# Designing an antibody against a PilZ domain-containing protein

The target, a PilZ domain-containing protein from Gammaproteobacteria: MALSMGGNSIINVSIPNKNILYASYMPFVTDGGLFVRTNKKHNLGDEVFLLIDLIDEEEKIPVTGKVVWISPVNQGSRVQGVGIQFSPADSAKAKEKVLKYLAGLLEGNTQPTFTM

The starting Fv, with heavy (HC) and light (LC) chains each numbered sequentially: VH: EVQLQQSGPELVQPGASVKISCKTSGYTAVRQYIHWVKQSHGKSLEWIGGILMDIGTTSYKQSFKDKATLTVDKSSSTAYMELNSLTSEDSAVYYCATGWFLYWGQGTLVTVSA VL: DILLTQSPAILSVSPGERVSFSCRASQSVKKWVHWFQQRINGSPRLLIEYADKLQSGIPSRFSGSGSGTDFTLTINSVESEDIADYYCQQLKNDIPTFGSGTKLEIK

All structures and binding effects described here are computed predictions, not measurements.

## The light chain along S14 to N19

Relative to the starting design, LC Y50S with LC D94E is predicted to disfavor complex formation. LC Y50 rests on target S14 and P16, whereas serine only grazes S14. LC E94 stays against target K18 but lacks the aspartate's hydrogen bonds to K18 and N19, and the pose shifts. Either loss could matter.

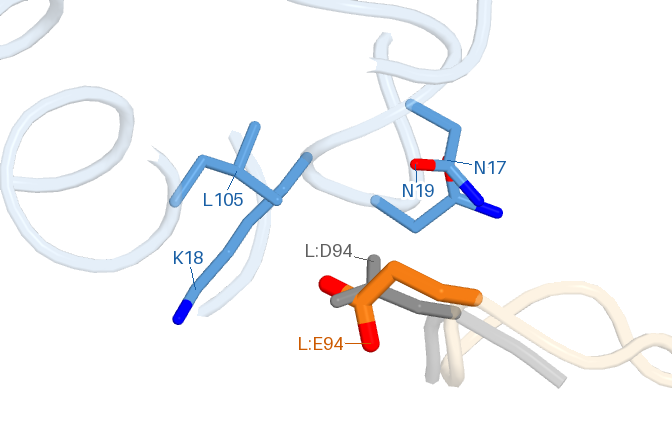
LC D94E near target N17, K18 and N19, with the old side chain gray, the new one orange and the target blue. Each close-up shows one of several predicted models, with close polar atoms joined by dashes; the text goes by what most predictions agree on, which may be fewer bonds.

Should LC K30N and LC Y50Q be adopted, the target is expected to be held far more weakly. No reliable pose emerges, so we can only reason from what is removed: a lysine that pairs with target D53 and hydrogen-bonds to the I55 backbone, and the ring over P16.

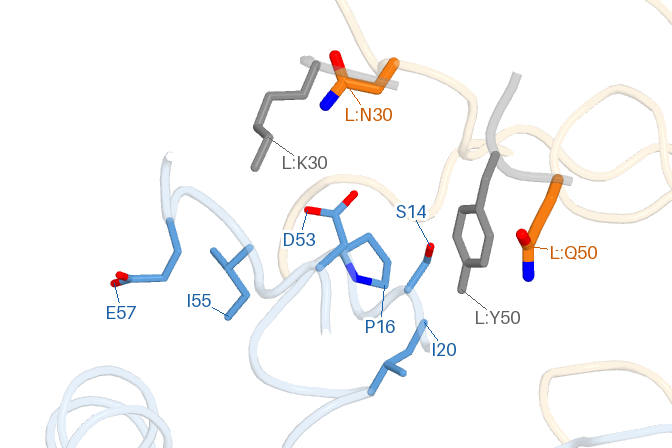
LC K30N and LC Y50Q with target S14, P16, D53 and I55.

Once LC W32I and LC K92R are made, the predicted grip is far looser than the current lead's. The complex cannot be placed with confidence. Arginine keeps the charge that pairs with target D56, so suspicion falls more on losing the broad tryptophan face against S14, P16 and D53.

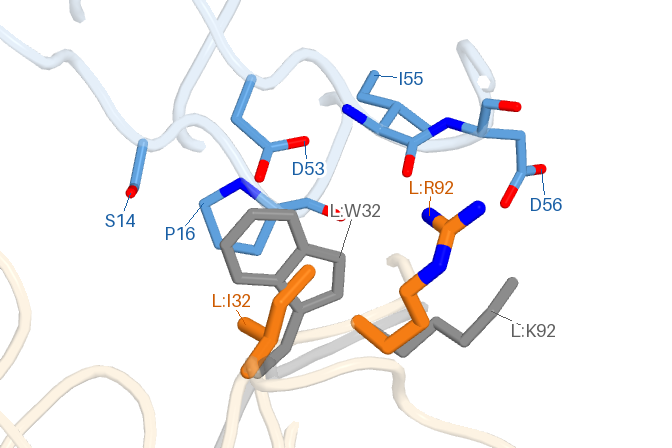
LC W32I and LC K92R, laid onto the earlier pose, with target S14, P16, D53 and D56.

My prediction is that HC T57I with LC D94E leaves binding about unchanged. HC 57 loses its packing on target Q111 and most of it on Y22, which HC I55 now contacts. LC E94 lies against K18 and N19. Glutamate seems tolerable here, which points toward LC Y50S as the first design's problem.

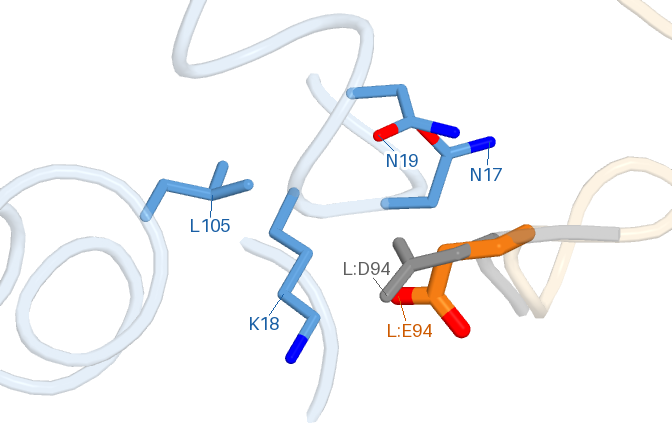
LC D94E beside target N17, K18 and N19.

## The heavy chain around Y22 and R37

Modeling suggests that, with HC Y27R and HC L52Q, the binder retains its affinity. HC 27 has little target contact to lose. HC Q52 gives up target A23 but keeps Y22 and hydrogen-bonds to N19, perhaps offsetting the bonds from HC G26 and HC T28 that vanish as the pose shifts.

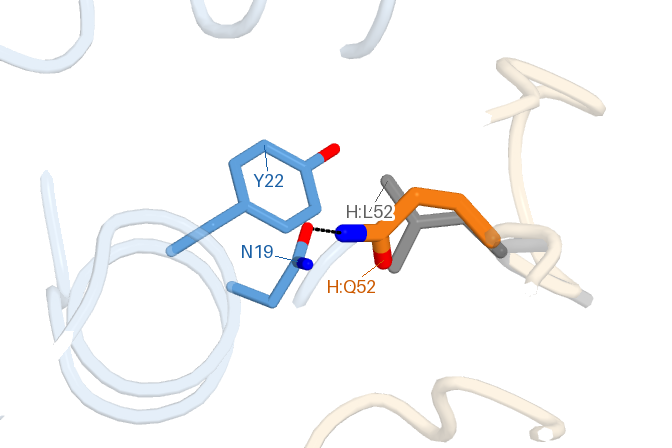
HC L52Q with target N19 and Y22, the old binder laid onto the new pose.

Relative to the current lead, HC W100M, HC L102E and LC W32I together are predicted to disfavor binding. Methionine keeps target I20 and R37 and adds P16, while the glutamate forms no salt bridge with nearby R37. LC I32 retains P16 but loses S14 and D53. The pose moves, and removing two large rings is a plausible cost.

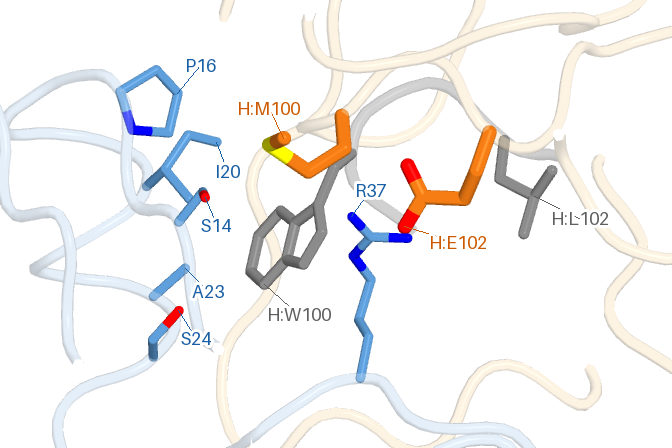
HC W100M and HC L102E near target P16, I20 and R37.

Should HC A29P and HC T57S be adopted, the model expects the target to be held more tightly. Proline sits on target F35 as alanine does, and may stiffen CDR-H1. Serine only brushes Y22, N109 and Q111, while HC I55 settles onto Y22. The contacts do not clearly explain the gain. This design becomes the current lead.

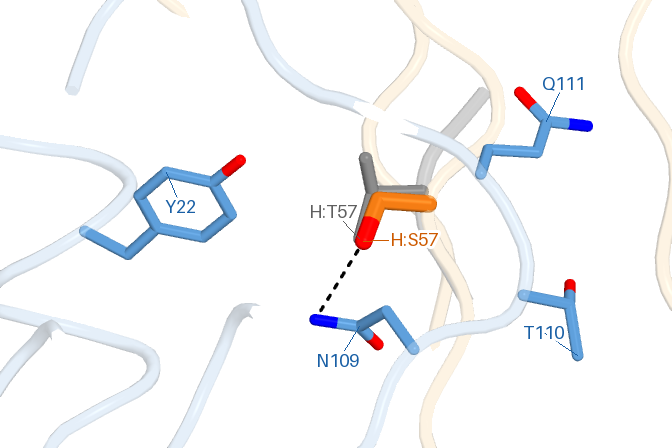
HC T57S with target Y22, N109 and Q111.

## The acidic loop and the F35 patch

Once LC K92W and LC N93Q are made, the binder is predicted to grip far more loosely. No dependable pose is found. Tryptophan cannot replace the lysine's salt bridge to target D56, and the longer glutamine might disturb the backbone hydrogen bond from LC 93 to N17.

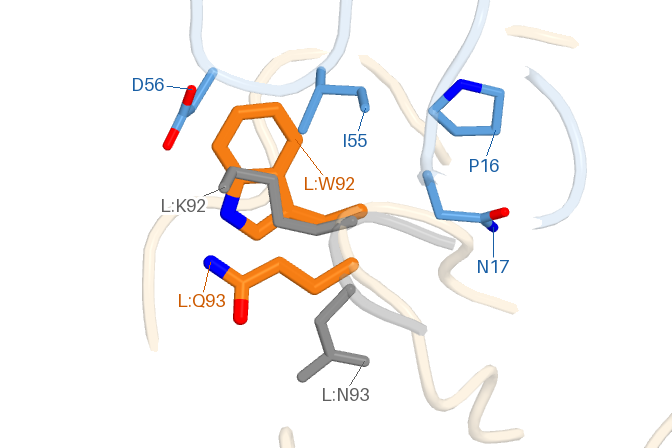
LC K92W and LC N93Q near target N17 and D56.

My prediction is that HC V30P, HC G99K and LC K30Q together weaken binding greatly. The pose is again uncertain, and each edit is suspect. Proline replaces a valine nestled among target M26, F28, F35 and W69. The new lysine brings positive charge near R37, and glutamine forfeits the salt bridge to D53.

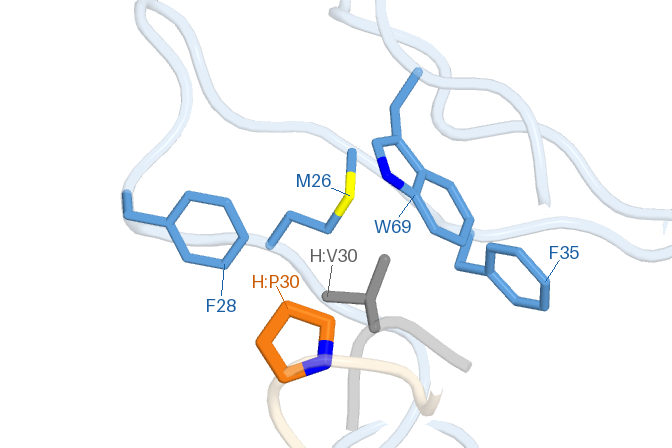
HC V30P with target M26, F28, F35 and W69.

Modeling suggests that, with HC P29Y and LC D94I, the binder loses much of its affinity. Tyrosine still meets target F35, but its bulk may drive the accompanying shift in pose. Isoleucine lies against K18 and N19 without the aspartate's hydrogen bonds, and has no charge to complement the lysine.

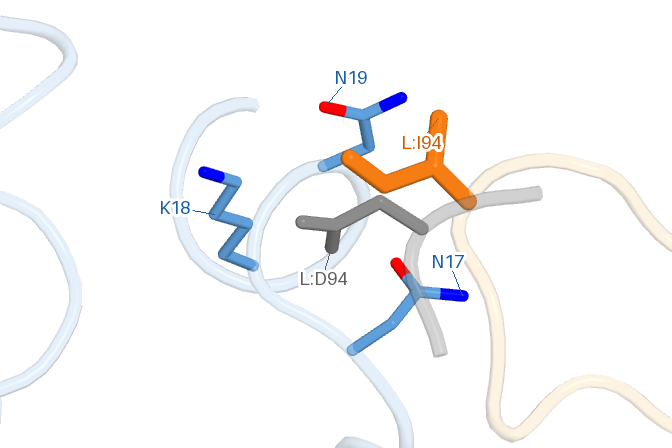
LC D94I beside target N17, K18 and N19.

## The helix from K18 to S24

Relative to the current lead, HC L52F with LC P96L is predicted to favor complex formation. Phenylalanine trades target A23 for N19 and L105 while keeping Y22, and LC L96 just reaches N17. In the shifted pose, HC I55 also meets L105 and HC P29 meets V79. Broader nonpolar packing probably helps, and both edits are carried forward.

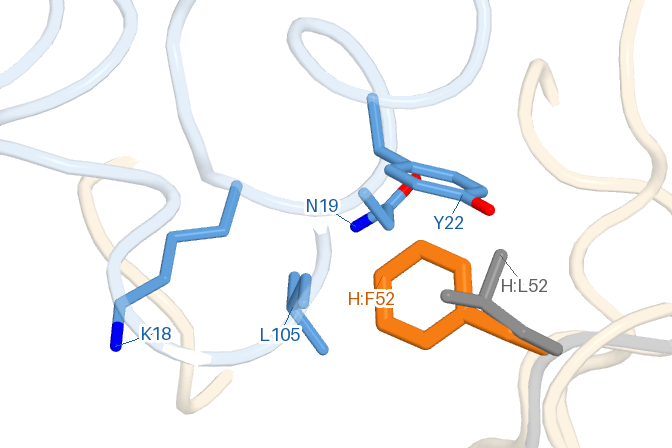
HC L52F with target N19, Y22 and L105, the old binder laid onto the new pose.

Should HC R31T and HC W100F be adopted, the target is expected to be held more weakly. HC R31 lies along target Y22 and hydrogen-bonds to the Y22 and Y25 backbones, whereas the short threonine makes no lasting contact. HC F100 keeps I20, A23 and R37 and adds S24 and F35 as the pose shifts, so losing the arginine looks the likelier cause.

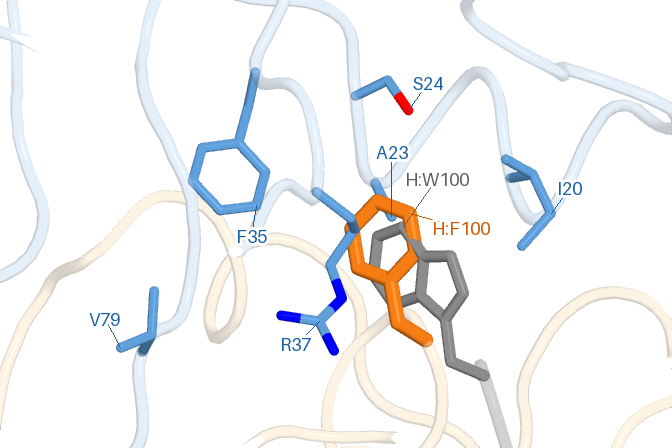
HC W100F among target I20, A23, S24, F35 and R37.

## The surfaces around P16 and L105

Once LC K53E and LC N93S are made, the predicted grip stays about the same. LC 53 has no stable target contact with either charge. LC S93 loses the backbone hydrogen bond that the asparagine now makes to target P16, but LC K92 regains its salt bridge to D56, possibly compensating. The current lead stands.

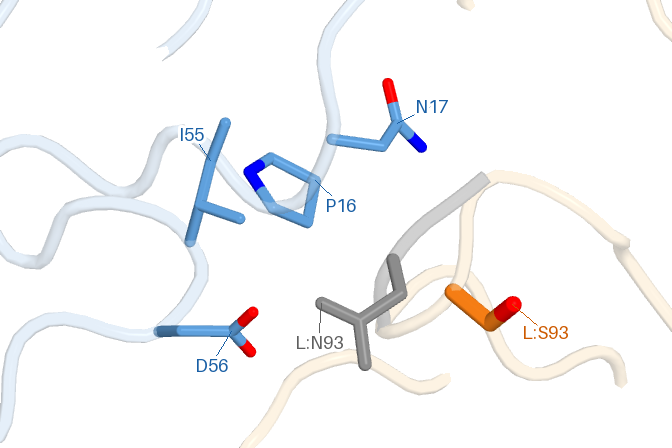
LC N93S near target P16, N17 and D56.

My prediction is that HC S57H, HC G99N and LC W32F together strengthen binding. Histidine packs against target L105, which serine only skims, while HC N99 contributes little contact. LC F32 gives up S14 but still covers P16, D53 and I55, suggesting that a smaller ring suffices. The LC K92 bridge to D56 also returns. No edit can be credited alone, and all three join the current lead.

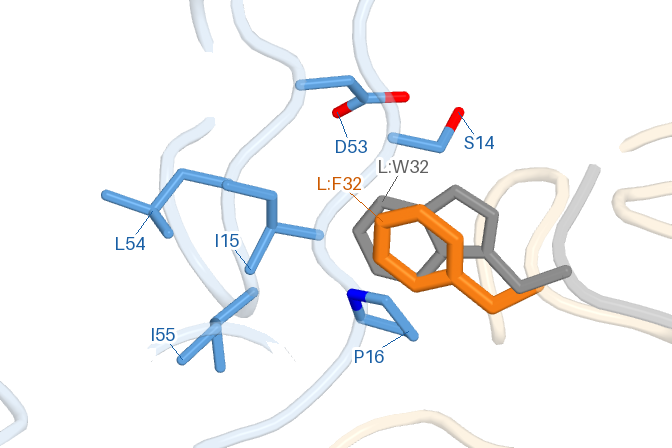
LC W32F with target S14, P16, D53 and I55.

Modeling suggests that, with HC L102W, LC L91E and LC D94Y, the binder loses affinity sharply. Tryptophan leaves target R37 for R78 and V79. LC E91 keeps the leucine's contacts but puts a charge against nonpolar P16, which is probably costly. LC Y94 sacrifices the salt bridge the aspartate now makes with K18.

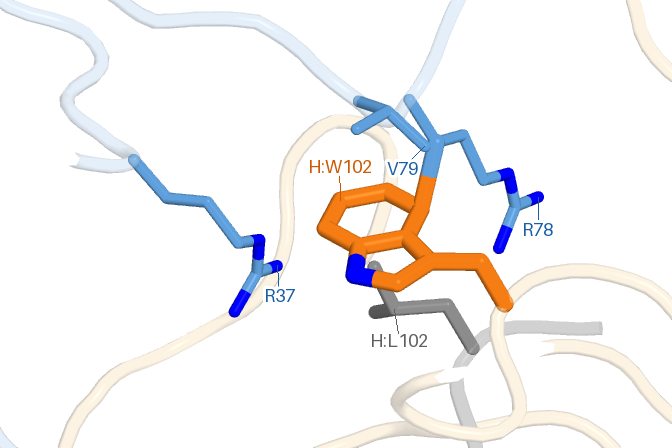
HC L102W with target R37, R78 and V79.

Relative to the current lead, HC Y33A with HC F52Q is predicted to leave complex formation about unaffected. Alanine nearly loses target N19, and glutamine keeps only Y22, releasing N19 and L105. A new hydrogen bond from HC N99 to N19 may make up the difference. Neither edit is kept.

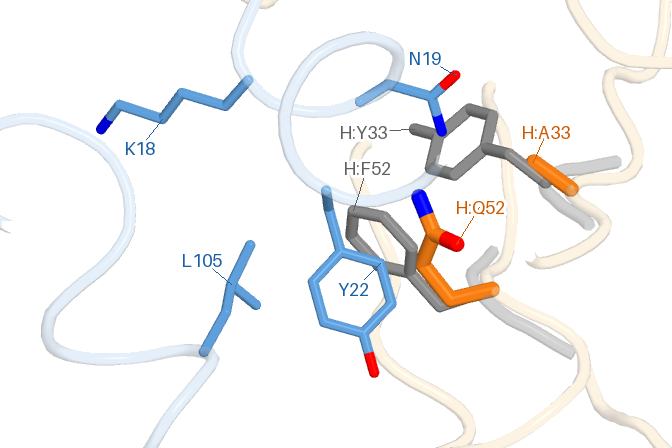
HC F52Q and HC Y33A with target N19, Y22 and L105.

## The whole interface

The best design carries HC A29P, L52F, T57H and G99N, plus LC W32F and P96L. It has a confidently modeled interface and is predicted to bind far better than the starting design.

Its sequence: VH: EVQLQQSGPELVQPGASVKISCKTSGYTPVRQYIHWVKQSHGKSLEWIGGIFMDIGHTSYKQSFKDKATLTVDKSSSTAYMELNSLTSEDSAVYYCATNWFLYWGQGTLVTVSA VL: DILLTQSPAILSVSPGERVSFSCRASQSVKKFVHWFQQRINGSPRLLIEYADKLQSGIPSRFSGSGSGTDFTLTINSVESEDIADYYCQQLKNDILTFGSGTKLEIK

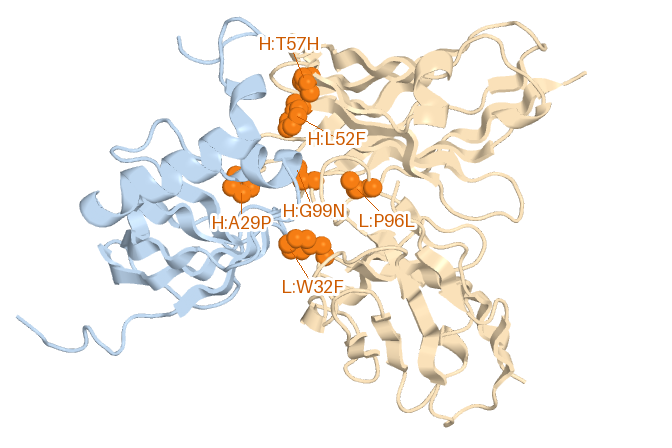
The final complex, with the target pale blue, the binder pale orange and side chains that differ from the start as orange spheres.

Because the edits come in groups, what this target wants is an inference. On the light chain, the predictions favor aromatic rings at LC 32 and LC 50, with leucine at LC 91, around target P16. They also favor matched charges: LC K30 with target D53, LC K92 with D56, and an acidic LC 94 beside K18.

On the heavy chain, they favor compact nonpolar residues at HC 29 and HC 30 against target F35, arginine at HC 31 reaching the Y22 and Y25 backbones, and tryptophan at HC 100 over I20 and R37. Rings at HC 52 and HC 57 reach L105, although HC 52 also accepts glutamine. HC 27, HC 33 and LC 53 appear more forgiving.

The predictions argue against removing the charge at LC 30, LC 92 or LC 94, giving up the rings at LC 32 or LC 50, placing an acid against target P16, or shortening HC R31.